# Designing a Minibinder Against a Roadblock/LC7 Domain

The target was a Roadblock/LC7 domain-containing protein from Myxococcia, possibly only one domain of a longer chain. This family includes dynein light chains and regulators of small GTPases.

Target sequence: MQIADVSASDRRNRRSDDLATALRFLLAAQRDRAGLTHLILADSEGMLIAWDGDAAECEELAAYAPFIARGEGYVLDSRRLAGVSVHTFKVRNDEELLLLLRGPGEADSLASTLLSSIEGVARILAR

The binder was a minibinder of 72 residues.

Starting design: MKLVELSDKKESIFIYKRDDGKYALIILKKTSGGYLVTFFEIENEEELIKKLKKHAKKASKSLSKELEKVLN

This is the structural model for those sequences.
Amino acid sequence: MQIADVSASDRRNRRSDDLATALRFLLAAQRDRAGLTHLILADSEGMLIAWDGDAAECEELAAYAPFIARGEGYVLDSRRLAGVSVHTFKVRNDEELLLLLRGPGEADSLASTLLSSIEGVARILAR
Amino acid sequence: MKLVELSDKKESIFIYKRDDGKYALIILKKTSGGYLVTFFEIENEEELIKKLKKHAKKASKSLSKELEKVLN
């Protein structure tokens, strides 16, 4: 491998790690501030992009998120959906992402957390 | 900055003025397990008024009345 090739690969890996780290810090801060048990960013297929909360539970909830967003959550155990709210939003190039929040909260707290999280995700991904 | 908060038994409506001068309209409709959330990014006050008038036609009578008060 040429030194230039390794250097380019290292810079791309560092940028990808920086974005993932920024998303993780954003979600952790929002989850902590809002008192949520899970805060999850996923693609429209339910694949995790970033999350904060129990890892196994986040992976499972992310897989459910597309169904919940389409109003098809009834095929799932209602106890697994307790306290879950899902939001679909668009980022650059009209890509759809899913934000899943789980935990106790009043509508005003969830709305402010949703807005802050969406703004933060969009800012990070625009880098 | 939160400008408007309205709610009834089925939904809550929030309007924020964002740092970039745009508006965020957030509608949370209650479900058995949480909320179905709709987020609109709105460029200016004229478009916000149009969107609110459209939603008022679909909302409950009491919420529609409150929305019309906000619009005036």

The structures here were computed, not measured, and so was every effect on binding: each was judged from how well a structure prediction model rated the modelled interface.

The starting site on the target combined helical residues, A107 through E119, with a neighboring strand carrying S85 and H87. The binder met it mainly with its own strands. On strand 2, the binder's F14 packed on the target's A107, D108 and A111, Y16 on S112 and L115, and R18 paired its positive charge with E119. On strand 3, A24 and I26 covered L115, A111 and L114. On strand 4, Y35, V37 and F39 lay across A107, L110, L114, L115, I118 and H87. One blemish was the binder's E5, which sat near the target's D108, a like charge.

At each step, a set of mutations was made together on the best design so far, called the baseline.

**Step 1.** The mutations were G33N/T38I/F39S/I49Y. The binder's G33, in a loop, shared a backbone-to-backbone H-bond with the target's G83 and V84. T38 only grazed H87, F39 packed on H87, L115 and I118, and I49 had no steady contact. Versus the baseline, G33N/T38I/F39S/I49Y was predicted to bind far worse. The model could not settle on a trustworthy placement, so no new contacts can be read. One plausible cost was S39, too small and polar to replace a phenyl ring over L115 and I118. The starting design remained the baseline.

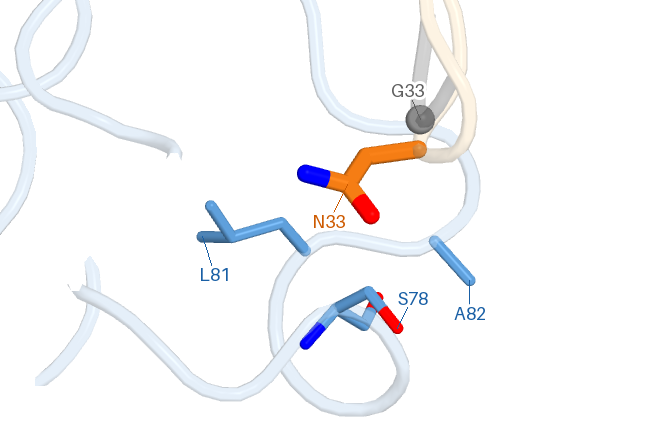
Close-up of G33N with the target's S78, L81 and A82; the old side chain is gray, the new one orange and the target's residues blue. In every panel, a dashed line is a polar contact in that particular model; the text counts only contacts that most of the models share.

**Step 2.** The mutations were F14M/Y16S/I26Y/Y35S. In the baseline, F14 packed on the target's A107, D108 and A111. The side chain of Y16 H-bonded to the backbone of S112 and packed on S112 and L115, while I26 packed on A111 and L114. Y35 packed on A107 and L110, and its backbone H-bonded to S85. With F14M/Y16S/I26Y/Y35S made, the binder was predicted to bind the target about equally well. It did so in a different pose: M14 and Y26 both packed on L115, Y26 also H-bonded to E119, S16 touched nothing steadily, and S35 H-bonded along V86, H87 and T88. The new contacts may have offset the lost ones, but the tie says little about any single position. The baseline stayed.

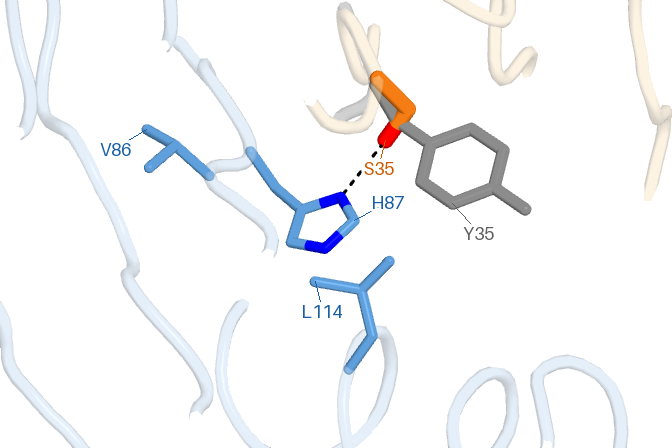
Close-up of Y35S near the target's V86, H87 and L114, with the old binder laid onto the new pose.

**Step 3.** The mutations were K2Y/Y16F/A24V/I26L. K2 only brushed the target's D108; Y16 held S112 and L115 as before; A24 packed on L115 and I26 on A111 and L114. So here's the deal with the K2Y/Y16F/A24V/I26L variant: it was predicted to bind the target far worse. No reliable pose emerged. F16 lacked the hydroxyl that Y16 had used to reach S112, a possible cost, although S16 had given up the same bond in step 2 without a net penalty. The baseline stayed.

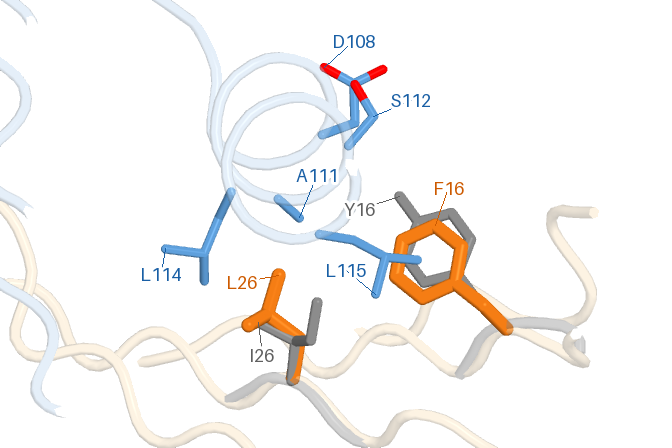
Close-up of Y16F and I26L with the target's D108, A111, S112, L114 and L115, the variant laid onto the earlier design's pose.

**Step 4.** The mutations were F14Q/A24L/I26F/G34I. F14 packed on the target's A107, D108 and A111, A24 on L115, and I26 on A111 and L114. G34, at the start of strand 4, made only slight contact with V84. Here's the takeaway for F14Q/A24L/I26F/G34I: predicted binding deteriorated sharply. Again the model gave no dependable interface. Q14 put a polar side chain where an aromatic ring had covered two alanines, which may have hurt, but the four mutations were never separated. The baseline stayed.

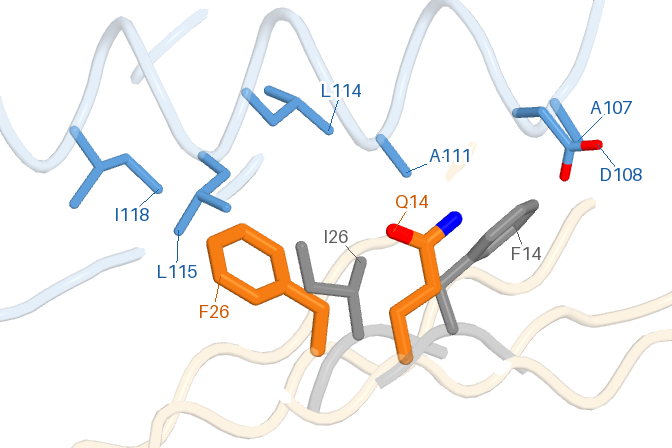
Close-up of I26F and F14Q with the target's A107, D108, A111, L114, L115 and I118.

**Step 5.** The mutations were F14R/R18P/Y35H/L36N. F14 and Y35 both packed on the target's A107, with F14 also on D108 and A111 and Y35 on L110. R18 packed on E119 and formed a salt bridge with it, and L36 lightly touched A69. F14R/R18P/Y35H/L36N in the binder, when compared with the baseline, produced far looser predicted binding. The placement was too uncertain to interpret. P18 could not carry the positive charge that had paired with E119, a likely contributor. The baseline stayed.

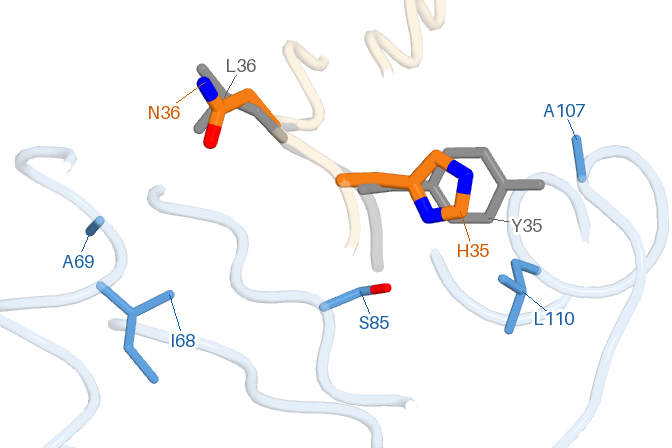
Close-up of Y35H and L36N with the target's I68, A69, S85, A107 and L110, the variant laid onto the earlier design's pose.

**Step 6.** The mutations were L28F/G34S/Y35N. L28, on strand 3, lay lightly against the target's A107, L110 and A111; G34 grazed V84; Y35 packed on A107 and L110. The model suggested that L28F/G34S/Y35N left affinity for the target lower than before. This time the pose was readable. F28 packed on L110 and A111, S34 on L81 and V84, and N35 on S85, with H-bonds to S85 and to the backbones of V84 and V86. Small, polar N35 no longer covered A107 and L110, which may have outweighed those gains. The baseline stayed.

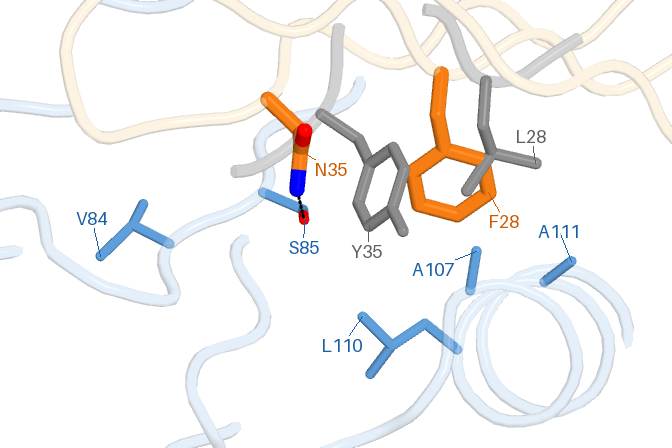
Close-up of Y35N and L28F with the target's V84, S85, A107, L110 and A111.

**Step 7.** The mutations were R18H/I26V/G34L. R18 held its salt bridge to the target's E119, I26 packed on A111 and L114, and G34 scarcely met V84. Versus the baseline, R18H/I26V/G34L was predicted to bind far worse, and its pose could not be trusted. Histidine is mostly uncharged at neutral pH, so H18 was probably a weaker partner for E119. The baseline stayed.

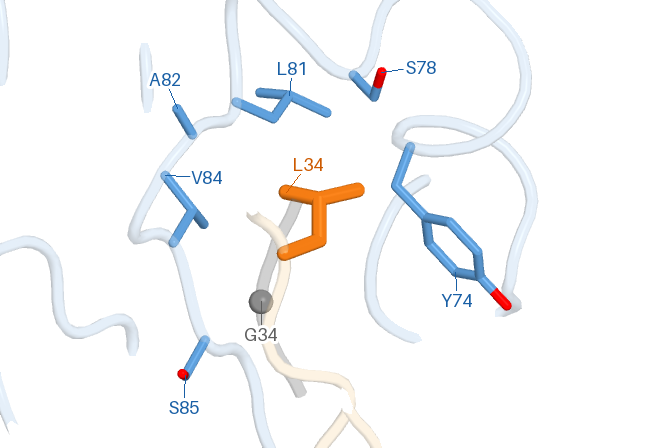
Close-up of G34L with the target's Y74, S78, L81, A82, V84 and S85.

**Step 8.** The mutations were D19E/L28I/G34I/V37P. D19, in a loop, had no steady contact. L28 lay lightly on the target's A107, L110 and A111, and G34 on V84. V37 packed on H87 and L114, and its backbone H-bonded to H87. With D19E/L28I/G34I/V37P made, the binder was predicted to bind the target far better. The binder's E19 formed a salt bridge with the target's R123 and packed on E119, despite the like charge there. I28 packed firmly on A107, L110 and A111; P37 packed on S85, H87 and L114; I34 just touched G83. The new charge pair with R123 was a plausible help, though no one mutation can claim the gain. This variant became the new baseline.

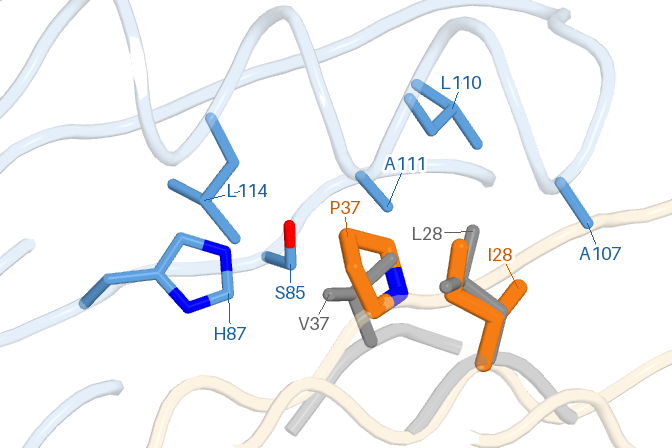
Close-up of V37P and L28I with the target's S85, H87, A107, L110, A111 and L114, the old binder laid onto the new pose.

**Step 9.** The mutations were R18L/L36Y/P37T. In the new baseline, R18 packed on the target's L115 and kept its salt bridge with E119, L36 packed on G83, and P37 on S85, H87 and L114. So here's the deal with the R18L/L36Y/P37T variant: it was predicted to bind the target far worse. The pose shifted. L18 made only faint contact with L115 and E119, Y36 moved onto I68 and G71, and T37 gained H-bonds to V86 and H87 but lost S85. Uncharged L18 could not form the salt bridge, a likely part of the loss. The step 8 design stayed the baseline.

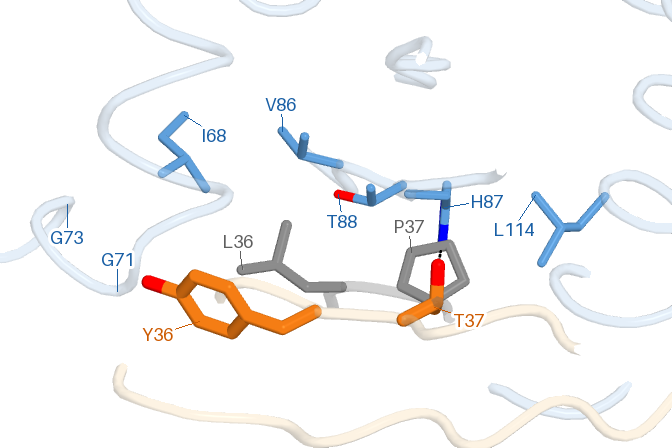
Close-up of P37T and L36Y with the target's I68, G71, G73, V86, H87, T88 and L114, the old binder laid onto the new pose.

**Step 10.** The mutations were E19D/I28L/P37V. E19 engaged the target's E119 and R123, I28 packed on A107, L110 and A111, and P37 on S85, H87 and L114. Here's the takeaway for E19D/I28L/P37V: predicted binding deteriorated sharply. D19 held nothing steadily, L28 lost A111, and V37 lost S85. Aspartate has the same charge as glutamate but is shorter, so D19 may simply have failed to reach R123. The baseline stayed.

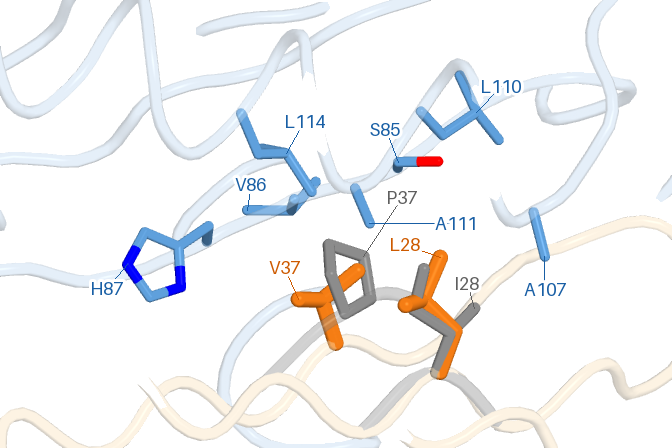
Close-up of P37V and I28L with the target's S85, V86, H87, A107, L110, A111 and L114, the old binder laid onto the new pose.

**Step 11.** The mutations were R18N/E19D/T38I. R18 and E19 formed neighboring salt bridges, to the target's E119 and R123 respectively, while T38 barely met H87. R18N/E19D/T38I in the binder, when compared with the baseline, produced far looser predicted binding, with no pose worth reading. Neutral N18 could not replace arginine's charge opposite E119, a likely cost. The baseline stayed.

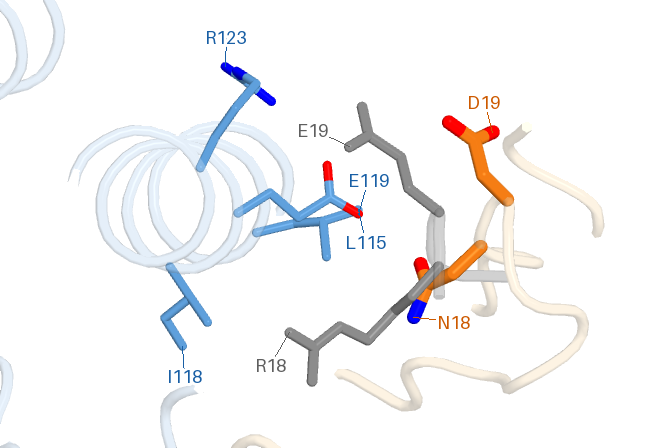
Close-up of R18N and E19D with the target's L115, I118, E119 and R123.

**Step 12.** The mutations were F14M/P37G/T38W. F14 packed on the target's A107, D108 and A111, P37 on S85, H87 and L114, and T38 hardly touched H87. The model suggested that F14M/P37G/T38W left affinity for the target far lower than before. In a shifted pose, M14 kept D108 and A111 but lost A107, W38 only skimmed T88, and G37 made backbone H-bonds with V86 and T88. Glycine has no side chain to pack on L114, which probably counted against it. The baseline stayed.

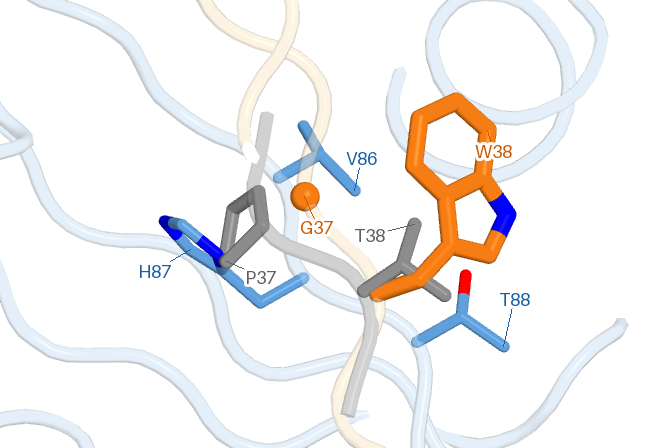
Close-up of P37G and T38W with the target's V86, H87 and T88, the old binder laid onto the new pose.

**Step 13.** The mutations were F14K/Y16F/P37V. F14 covered the target's A107, D108 and A111, Y16 now packed on L115 alone, and P37 covered S85, H87 and L114. Versus the baseline, F14K/Y16F/P37V was predicted to bind far worse, and the interface could not be resolved with confidence. K14 put a charge where an aromatic ring had rested on alanines, a plausible fault. The baseline stayed.

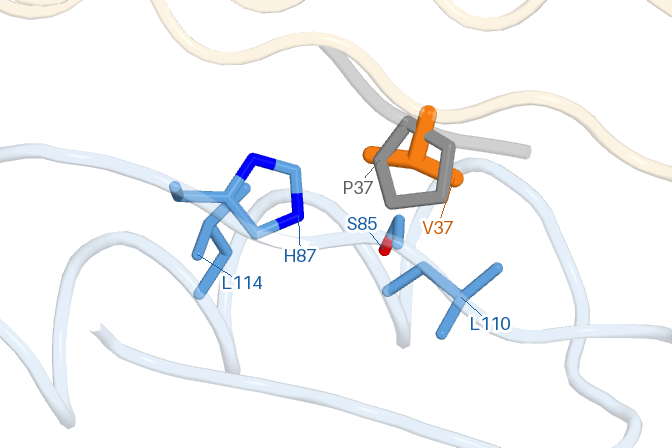
Close-up of P37V with the target's S85, H87, L110 and L114, the variant laid onto the earlier design's pose.

**Step 14.** The mutations were Y16F/E19D/L36E/E41Y. Y16 packed on the target's L115, E19 engaged E119 and R123, and L36 packed on G83. The side chain of E41, late in strand 4, H-bonded to the backbone of K90. With Y16F/E19D/L36E/E41Y made, the binder was predicted to bind the target far worse, in no settled pose. Shortening E19 again may have cost the R123 pairing, but the other three changes could also have contributed. The baseline stayed.

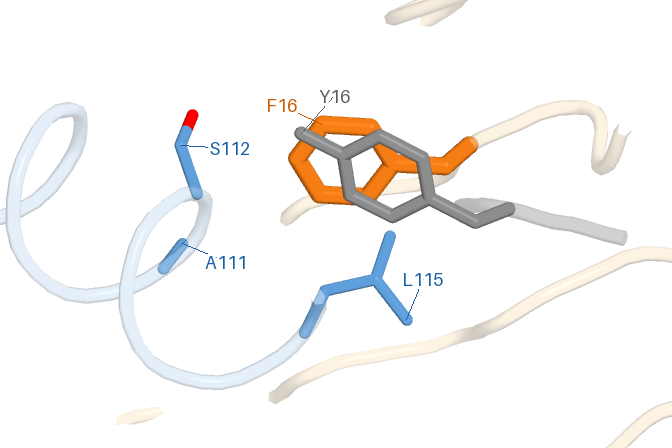
Close-up of Y16F with the target's A111, S112 and L115.

**Step 15.** The mutations were K30R/I34L/P37D/F39L. K30 had no steady contact and I34 only a light one with the target's G83. P37 packed on S85, H87 and L114, and F39 on H87, L114 and I118. So here's the deal with the K30R/I34L/P37D/F39L variant: it was predicted to bind the target far worse, and its placement was unreliable. D37 brought a charge to a spot that had packed on L114, a probable mismatch. The baseline stayed.

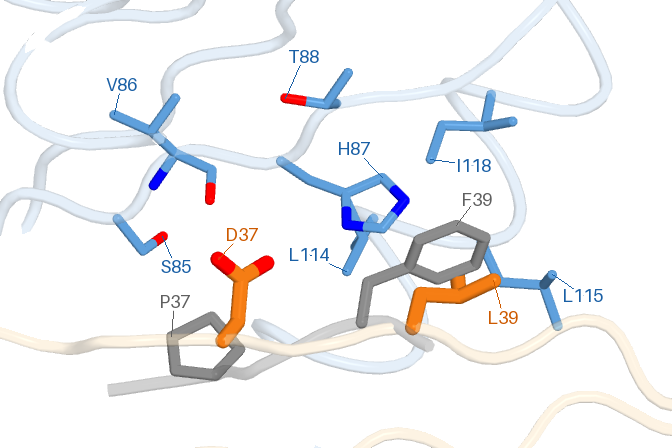
Close-up of F39L and P37D with the target's S85, V86, H87, T88, L114, L115 and I118.

**Step 16.** The mutations were I28L/I34Y/P37V/L67I. I28 packed on the target's A107, L110 and A111, I34 touched G83 lightly, P37 packed on S85, H87 and L114, and L67, in helix 2, had no steady contact. Here's the takeaway for I28L/I34Y/P37V/L67I: predicted binding deteriorated. Y34 packed more firmly on G83, but L28 lost A111, V37 kept only H87, and the binder's E19 let go of the target's E119. The thinner packing by V37 may explain part of the drop. I67 still touched nothing. The baseline stayed.

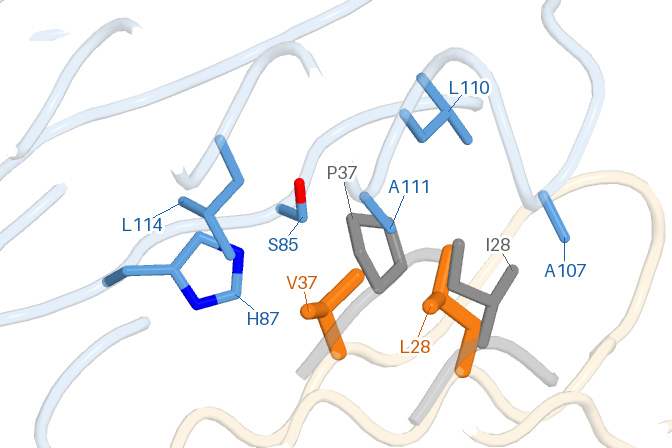
Close-up of P37V and I28L with the target's S85, H87, A107, L110, A111 and L114.

**Step 17.** The mutations were K9D/I28V/L67I. K9, in a loop, and L67 had no steady contact with the target; I28 packed on A107, L110 and A111. K9D/I28V/L67I in the binder, when compared with the baseline, produced tighter predicted binding. D9 and I67 still made no steady contact, and V28 packed only on A107. The contacts do not explain the gain, since the one mutation at the interface touched less than before. This variant became the new baseline.

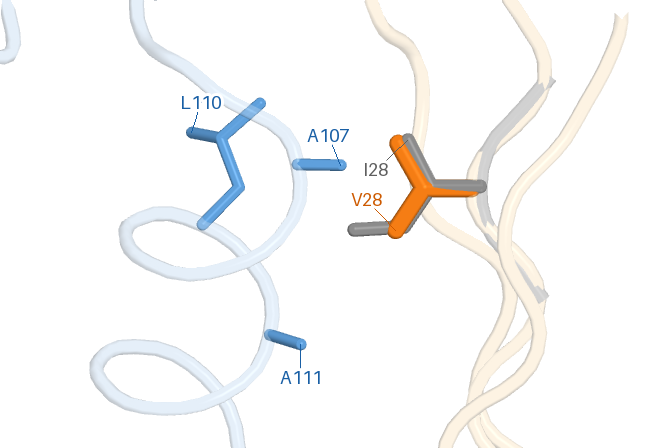
Close-up of I28V with the target's A107, L110 and A111.

The step 17 design was the best overall, and was predicted to bind far better than the start. It carried K9D, D19E, L28V, G34I, V37P and L67I.

Final design: MKLVELSDDKESIFIYKREDGKYALIIVKKTSGIYLPTFFEIENEEELIKKLKKHAKKASKSLSKEIEKVLN

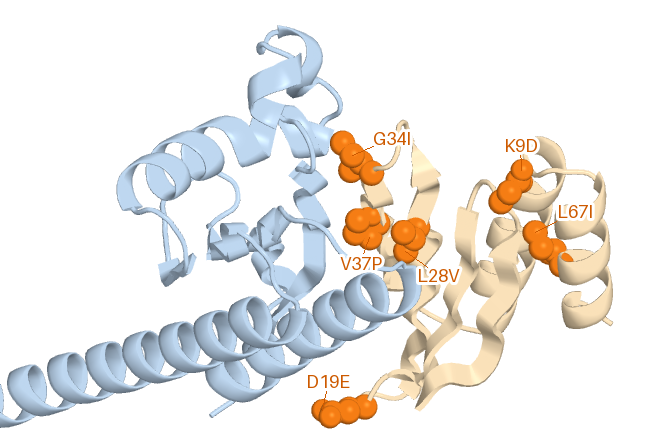
The whole final complex, target pale blue and binder pale orange, with the side chains that differ from the start as orange spheres.

**What this target wants from a binder.** The predictions favor a greasy, well-fitted strand surface over the target's A107, A111, L114 and L115, bordered by charges. At position 14, they favor an aromatic: F14 stayed, and Q, R and K all appeared in sets that failed badly, while M tied once, in a different pose, and failed once. At 16, Y is the safer choice, since every set with F fell far behind. At 26, I was kept; L, F and V came only in failed sets, and Y only in the tie.

Charge matters at the edge. R18 faces the target's E119, and all four sets that replaced it, with P, H, L or N, were predicted far worse. Beside it, E19 can reach R123, and all three sets that shortened it to D lost heavily.

On strand 4, P37 packs on S85, H87 and L114, and sets bearing V, T, G or D there all fell behind. F39 is best left aromatic, as sets with S or L failed. At 28, V is favored over L or I, for reasons the contacts leave open. At 34, I was kept, but it also appeared in a failed set, so its own worth is unproven.

The things to avoid are polar or charged side chains over the alanines and leucines, the loss of R18's charge, and a shorter acid at 19. Because the mutations always came in groups, each lesson is a lean in the predictions rather than an isolated effect, and only an experiment could show whether the design binds.